How can a small protein grip a surface that mixes charge with nonpolar patches? On the target, a bleomycin resistance protein from Hyphomicrobiaceae, one helix offers alanine and leucine amid glutamates, while a neighbouring helix and strand add charges of both signs. A binder must cover the nonpolar parts without stranding polar groups away from water.

Target sequence: MRMTATPDFPFMRAMPVLDCSDMAATIAFWRDKLGFDGATWGEPPTFAIMQRGTASIAFALMPKNKVAVSRNWAAYLYVKDVDVLYAEYEALGVELPHPPETRVYNCREFVVDDPDGHIIAFGQVLNPDPLGPGLGNRVGRDRKTAPP

The starting design is a 92-residue minibinder that meets this site with its second and third helices.

Starting sequence: SLNEELSKLEERFVKILEELAKNAKNEKERKLFEKAARRAKKGFKLVKKLNTEYMKKRLIQILRSIVNEIPEENRKELKELIEEVKKFLAEN

Co-folded model of the target and the binder:
């Protein structure tokens, strides 16, 4: 923990907003598998905010043919202990094609695909590095192992 | 201790799954039960490491997820044991 005075920053946190084609399936996945809690708007729901601790991701309902899915990470969620989280998701039966890997930018991370194919990265900063995630990857943009 | 009692409950849950694996009718079903046993072990290990109200809730979710993914005829004893785990965690 830094002992210096905390700067007065205008930002508190970010919440990405992603498209989803099946709101019930998306909510169930994020709640039951990933351990998020949800709030919804609409009857039936057309918008949801899924939250776990300080991490928030929102979902807006779209027709399946209009769901925008990035070839890159849709979100990078920083976690306290990525190996503990990975074990939790293994125990929940989440599809996990690769174990956590330590990258050249000093993050240990794994990815999960959500029901629409959004790639969600979960990463632990092992040694603070000003370059951050997404730098230094020379292997190409493998969806499961590379930042956008 | 809390972890000793959790280990007794874990042992009972895992033994049921291991017995189901031994008596499985084919290799696909055997692998299903073996995987279920590994998942249960991971769930109990997490609660023993991170004894928080949130992780207690996640253990119950893990165990229910496991039960929902095995054949219905094999679920009864495990469901009952989940309720024992839930009651124990609520009291501790």
């Amino acid at each position: 923990m830094r002992m210096t005075a905390t700067p007065d920053f205008p930002f508190m946190r970010a919440m990405p907003v992603l498209d989803c084609s099946d709101m019930a399936a998306t909510i169930a996945f994020w709640r039951d598998k990933l351990g998020f809690d949800g709030a919804t708007w609409g009857e039936p729901p057309t918008f949801a905010i899924m939250q776990r601790g300080t991490a928030s991701i929102a979902f807006a309902l779209m027709p399946k043919n209009k769901v925008a899915v990035s070839r890159n990470w849709a979100a990078y969620l920083y976690v306290k202990d990525v190996d503990v989280l990975y074990a939790e998701y293994e125990a929940l039966g989440v599809e996990l094609p690769h174990p956590p890997e330590t990258r050249v930018y000093n993050c240990r991370e794994f990815v999960v695909d959500d029901p629409d194919g959004h790639i969600i990265a979960f990463g632990q900063v092992l040694n603070p590095d000003p370059l951050g995630p997404g730098l230094g990857n020379r292997v190409g943009r493998d969806r499961k192992t590379a930042p956008p | 201790s809390l972890n000793e009692e959790l280990s007794k409950l874990e042992e009972r849950f895992v033994k049921i799954l291991e017995e189901l694996a031994k008596n499985a009718k084919n290799e696909k079903e055997r692998k299903l039960f073996e995987k279920a046993a590994r998942r249960a072990k991971k769930g109990f290990k997490l609660v023993k490491k991170l004894n928080t109200e949130y992780m207690k809730k996640r253990l119950i979710q893990i165990l229910r997820s496991i039960v929902n993914e095995i054949p219905e005829e094999n679920r009864k004893e495990l469901k009952e044991l989940i309720e024992e785990v839930k009651k124990f965690l609520a009291e501790n």

All structures and outcomes here are computed, and none comes from a binding experiment. Each round changes binder residues in the parent sequence, meaning the best design so far.

## Round 1: K49R and L50M

Problem: K49 in helix 2 grazes target D81 and V84, and L50 grazes V84. How does the K49R, L50M variant stack up against the parent sequence on predicted binding?

Solution: Behind it, so neither change is kept. Both new side chains only brush target V84, and the faint contact with D81 disappears. Such marginal contacts do little to explain the decline.

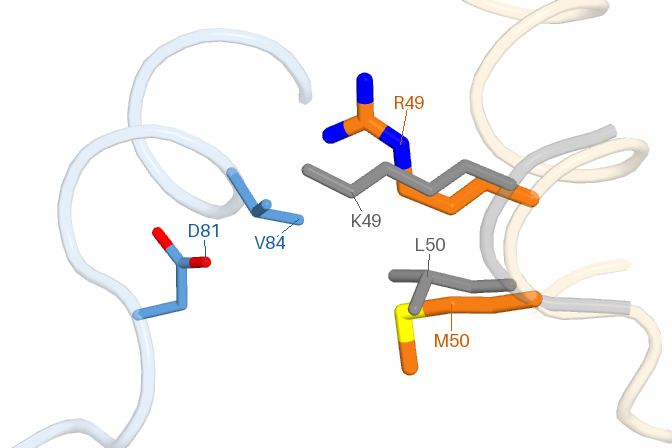
K49R and L50M near target D81 and V84, with old side chains gray, new ones orange and target residues blue. Each close-up shows one of several predicted models, with close polar atoms joined by dashes; the description keeps to bonds found in a majority of the models.

## Round 2: K42R and L46E

Problem: In helix 2, K42 rests against target E90 and forms a salt bridge with it, while L46 lies against target A87 and E88. Are K42R and L46E likely to strengthen binding?

Solution: No, they probably weaken it greatly, and are dropped. No reliable binding arrangement emerges. L46E puts a negative charge where leucine met a glutamate, a plausible source of repulsion, though this pair cannot separate the two effects.

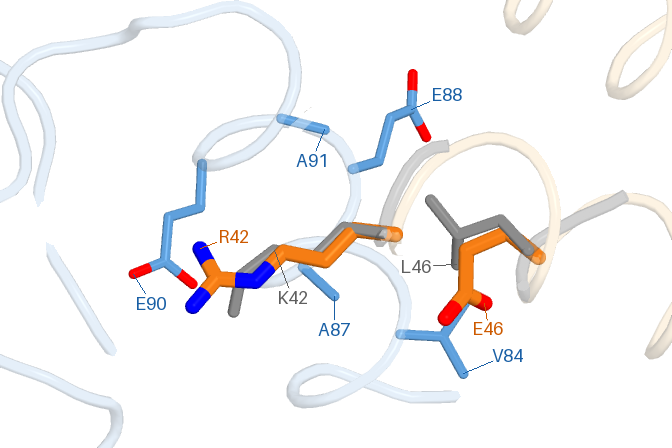
K42R and L46E with target V84, A87, E88, E90 and A91.

## Round 3: K42R

Problem: K42 pairs with target E90, and arginine preserves its positive charge. What consequence does K42R alone have for modelled binding?

Solution: Binding becomes weaker in the model, so lysine stays. R42 keeps the salt bridge and lies against target A87, E90 and A91. Its bulky charged tip may suit the alanines poorly. The milder loss suggests that L46E contributes in round 2.

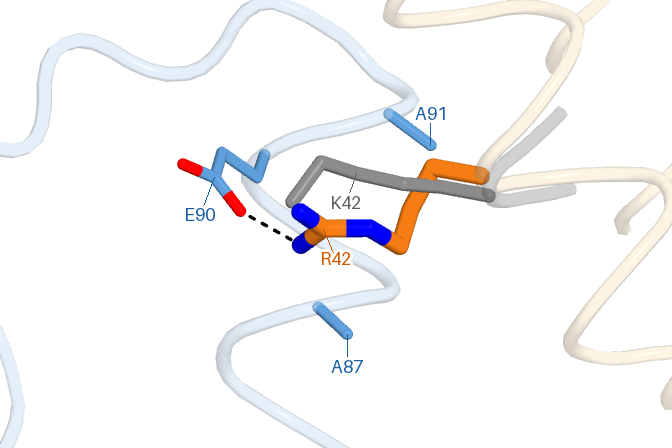
K42R with target A87, E90 and A91.

## Round 4: K49L and R58E

Problem: K49 skims target D81 and V84. R58, in helix 3, hydrogen-bonds to the backbone of target D32 and K33, forms a salt bridge with E88 and nestles against G35, E88 and L92, near the like-charged R52. Is the K49L, R58E variant predicted to bind more tightly or more loosely than the parent sequence?

Solution: Far more loosely, and it is discarded. The complex cannot be modelled with confidence. Glutamate cannot donate arginine's hydrogen bonds and would repel target E88, making R58E the likelier cause.

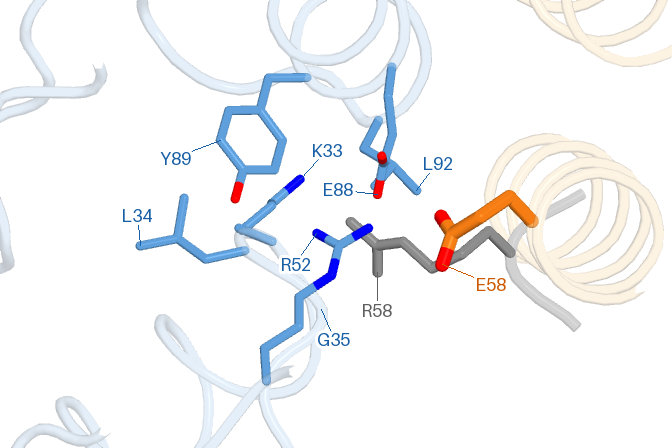
R58E with target K33, G35, R52, E88 and L92.

## Round 5: K42L and R58Y

Problem: K42 pairs with target E90, and R58 with target E88 and the backbone of D32 and K33. How does the K42L, R58Y variant compare with the parent sequence on computed binding?

Solution: It falls far behind, with no dependable placement, and is set aside. Both salt-bridging charges are gone, and a tyrosine ring probably cannot reproduce arginine's hydrogen bonding. Leucine's own effect remains unknown.

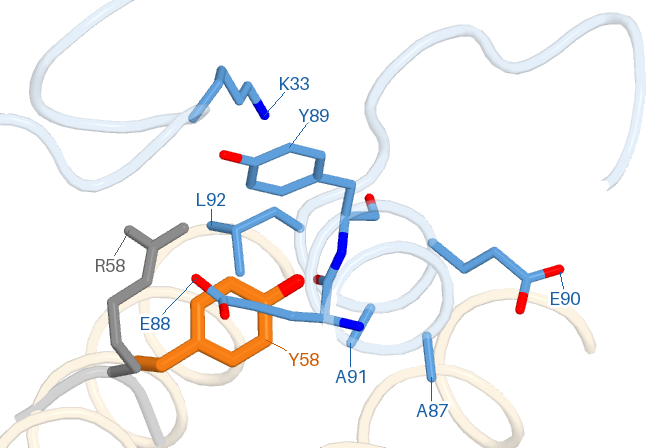
R58Y, with the variant laid onto the earlier design's pose, near target K33, E88, A91 and L92.

## Round 6: A36G and Y54M

Problem: A36 in helix 2 makes no lasting target contact. Y54 in helix 3 leans on target R52 and hydrogen-bonds to it and to the G35 backbone. Are A36G and Y54M likely to strengthen binding?

Solution: No, they probably weaken it, so the parent sequence stands. G36 also stays clear of the target, and M54 only grazes R52. The lost hydrogen bonds may matter, but glycine could also destabilize its helix.

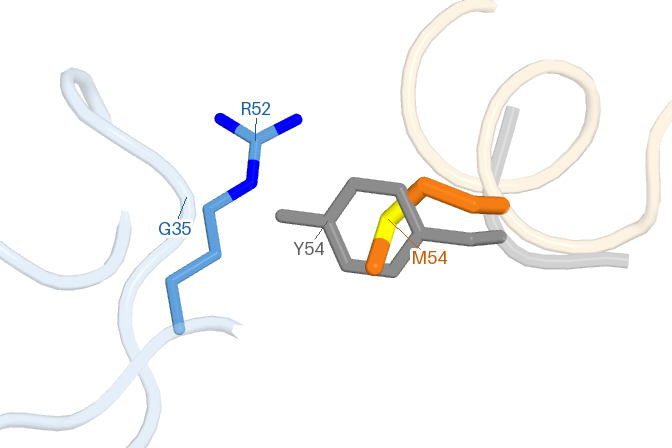
Y54M with target G35 and R52.

## Round 7: V47A and K56H

Problem: Neither V47 in helix 2 nor K56 in helix 3 touches the target consistently. What do V47A and K56H do to predicted binding?

Solution: It becomes stronger, and both changes enter the parent sequence. Neither new residue engages the target, so contacts do not explain the gain. Alanine favors helices more than valine does, but any such benefit is conjecture here.

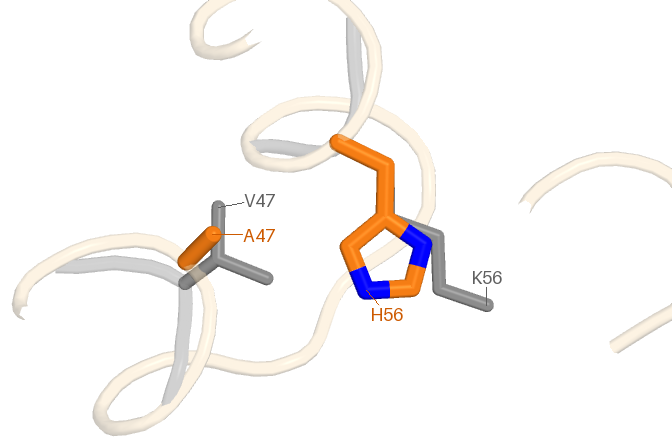
V47A and K56H, with no target residue close enough to draw.

## Round 8: R58L and I62W

Problem: R58 links the target's D32 and K33 backbone to E88, while I62, a turn further along helix 3, covers target A91 and L92. Is the R58L, I62W variant expected to be a tighter or a looser binder?

Solution: Much looser, and the parent sequence is retained. The model finds no convincing fit. Leucine cannot supply arginine's polar bonds, and tryptophan may crowd the patch, although its share is unknown.

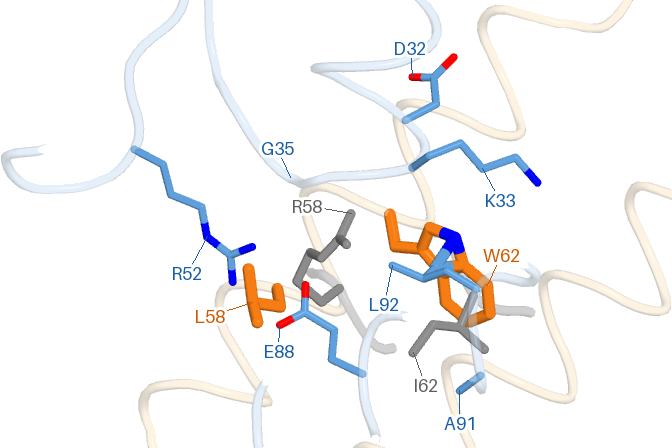
R58L and I62W with target D32, K33, E88, A91 and L92.

## Round 9: R58I

Problem: Besides its polar bonds, R58 presses against target G35, E88 and L92. How does R58I alone stack up against the parent sequence on modelled binding?

Solution: Far behind it, so arginine stays. This single change leaves the binder's placement uncertain. The spot apparently needs more than nonpolar bulk: arginine's reach and charged, hydrogen-donating tip let it tie two target helices together.

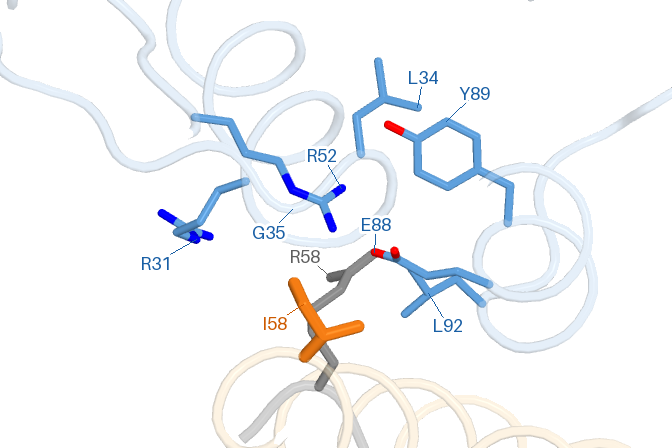
R58I with target G35, R52, E88 and L92.

## Round 10: Y54W and S65E

Problem: Y54 hydrogen-bonds to target R52 and the G35 backbone. S65, in helix 3, hydrogen-bonds to target K33 and the L92 backbone. Are Y54W and S65E likely to strengthen binding?

Solution: No, they probably weaken it sharply, and neither is kept. W54 still leans on target R52 but loses the hydrogen bonds. E65 forms a salt bridge with target K33 and touches L92, yet sits near the negative D32, against which binder Q61 now rests. Repulsion and lost hydrogen bonds may outweigh the new ion pair.

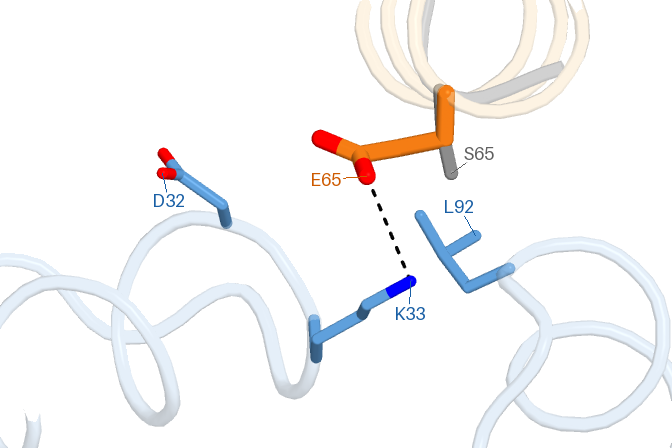
S65E with target D32, K33 and L92.

## Round 11: R39P and R58Q

Problem: R39 in helix 2 rests on target A91 and hydrogen-bonds to the A91 and L92 backbone, near the positive K33. R58 pairs with target E88 and the D32 and K33 backbone. What consequence do R39P and R58Q have for computed binding?

Solution: It becomes much weaker, with no trustworthy complex, and both changes are dropped. Proline tends to disrupt helices, while glutamine is shorter than arginine and uncharged. Either could be responsible.

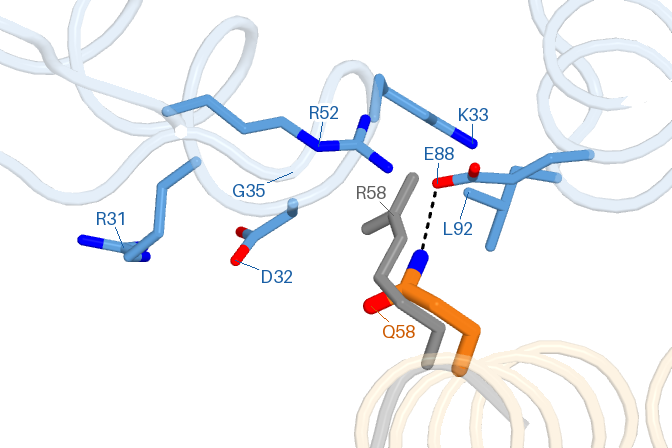
R58Q with target D32, K33, G35, E88 and L92.

## Round 12: R39Y and Q61I

Problem: R39 bonds to the backbone of target A91 and L92, while Q61 in helix 3 skims target R31, D32 and L92. Is the R39Y, Q61I variant predicted to bind more tightly or more loosely?

Solution: Far more loosely, so it goes no further. Its position on the target is unresolved even with R58 intact. Binder R39 may cap the end of the target helix, where exposed carbonyls welcome a positive donor, but Q61I could also contribute.

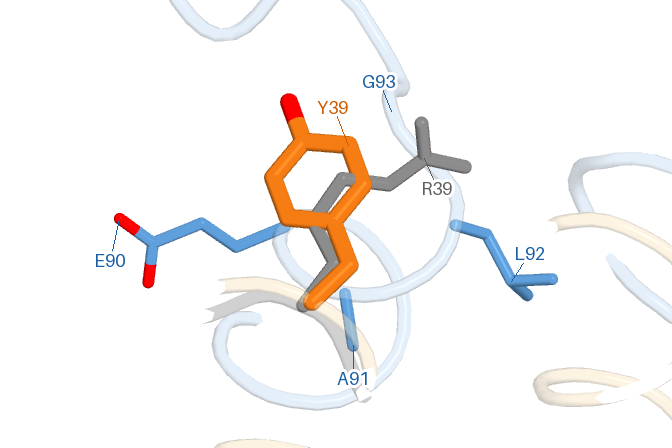
R39Y with target E90, A91, L92 and G93.

## Round 13: K49P and R58Q

Problem: K49 now brushes only target V84, while R58 bonds to target E88 and the D32 and K33 backbone. How does the K49P, R58Q variant compare with the parent sequence on predicted binding?

Solution: It trails far behind and is discarded. No credible bound structure results. Losing arginine's charge and reach could suffice, though proline in helix 2 is a further liability.

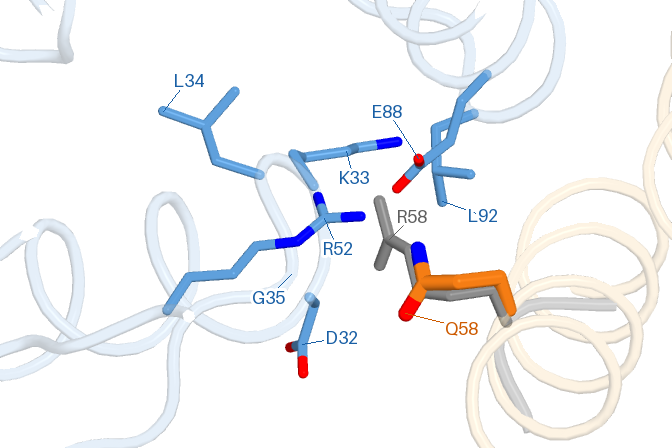
R58Q, with the variant laid onto the earlier design's pose, near target D32, K33, E88 and L92.

## Round 14: K42Q and Y54S

Problem: K42 now lies across target A87, E90 and A91, keeping its salt bridge with E90. Y54 bonds to target R52 and the G35 backbone. Are K42Q and Y54S likely to strengthen binding?

Solution: No, they are probably about neutral, and the parent sequence stays. Q42 touches only the target alanines, and S54 has no lasting contact. Either the salt bridge and tyrosine contacts are dispensable, or one change offsets the other.

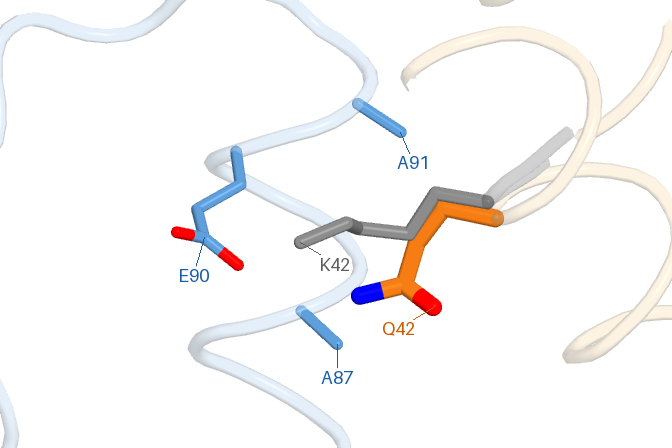
K42Q with target A87, E90 and A91.

## Round 15: L46F and R58A

Problem: L46 lies against target A87 and E88, and R58 reaches E88, L92 and the D32 and K33 backbone. What do L46F and R58A do to modelled binding?

Solution: It becomes much weaker, with no settled arrangement, so neither is carried forward. Alanine removes nearly all of the arginine side chain, which probably suffices and masks any effect of phenylalanine.

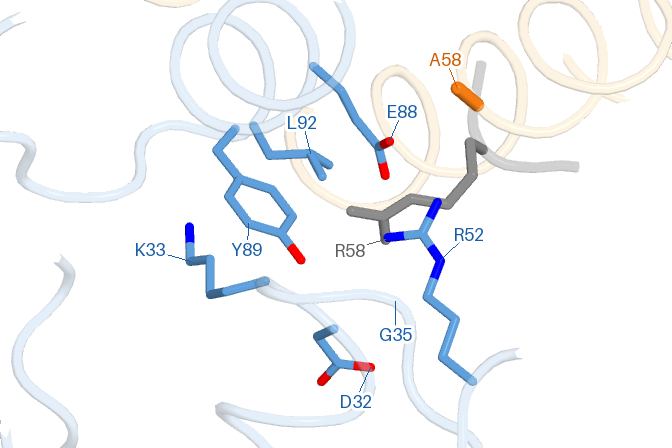
R58A with target D32, K33, G35, E88 and L92.

## Round 16: K42I

Problem: K42 spans target A87 and A91 and pairs with E90. Relative to the parent sequence, is K42I expected to give a tighter or a looser binder?

Solution: Tighter, and I42 joins the parent sequence. It covers target A87, E90 and A91 without a salt bridge. A compact nonpolar side chain seems to suit this alanine patch better than lysine or arginine, perhaps because an exposed ion pair gains little over hydration.

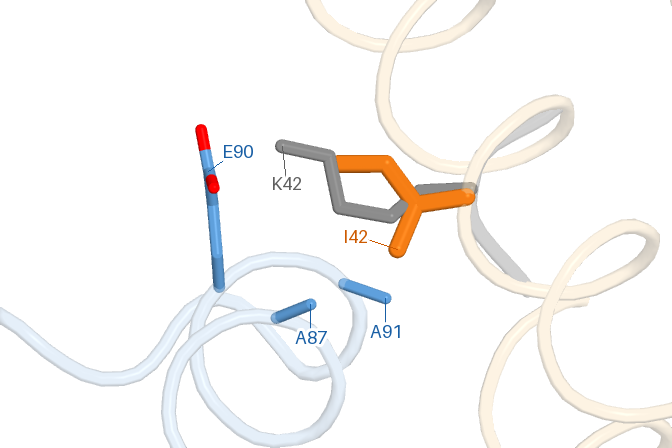
K42I with target A87, E90 and A91.

## Round 17: E4D and R38H

Problem: Neither E4 in helix 1 nor R38 in helix 2 holds a steady contact with the target. How does the E4D, R38H variant stack up against the parent sequence on predicted binding?

Solution: Ahead of it, and both changes are kept. D4 stays off the target, while H38 hydrogen-bonds to target E90, the former partner of binder K42. That bond is a plausible reason, though neither change is tested alone.

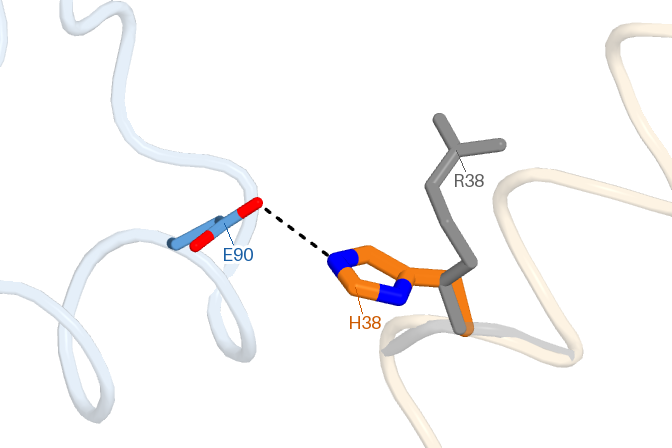
R38H with target E90.

## What this target wants

The best design carries E4D, R38H, K42I, V47A and K56H. It is predicted to bind far better than the starting design, with a confidently modelled interface.

Final sequence: SLNDELSKLEERFVKILEELAKNAKNEKERKLFEKAAHRAKIGFKLAKKLNTEYMHKRLIQILRSIVNEIPEENRKELKELIEEVKKFLAEN

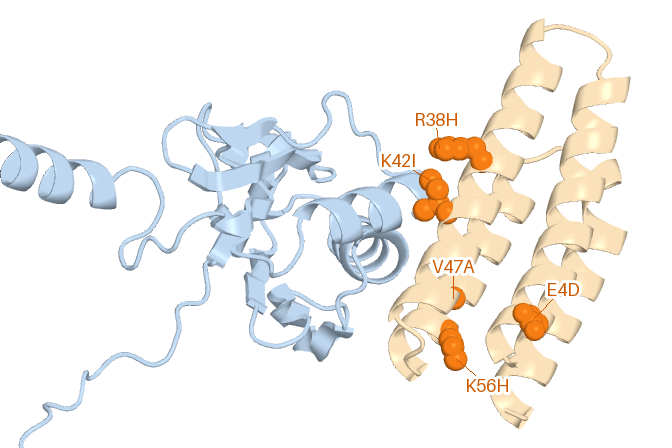
The whole final complex, with the target pale blue, the binder pale orange and side chains that differ from the start as orange spheres.

Above all, the predictions favor arginine at binder position 58, joining target E88 to the D32 and K33 backbone. Every variant replacing it loses a reliable fit, although only R58I is tested alone. They also favor isoleucine at 42 over lysine or arginine. With binder L46 and I62, it covers the target's A87, A91 and L92.

Around that core, the favored design uses hydrogen bonders: binder H38 for target E90, R39 for the A91 backbone, and S65 for K33 and the L92 backbone. The evidence for these comes from paired changes. Binder E69 pairs with target K33 but is untested, and Y54 bonds to target G35 and R52 but may be replaceable.

The predictions argue against replacing binder R58 and, less firmly, against replacing R39, putting proline in helix 2, or placing glutamate at 46 or 65 beside the target's own acidic residues.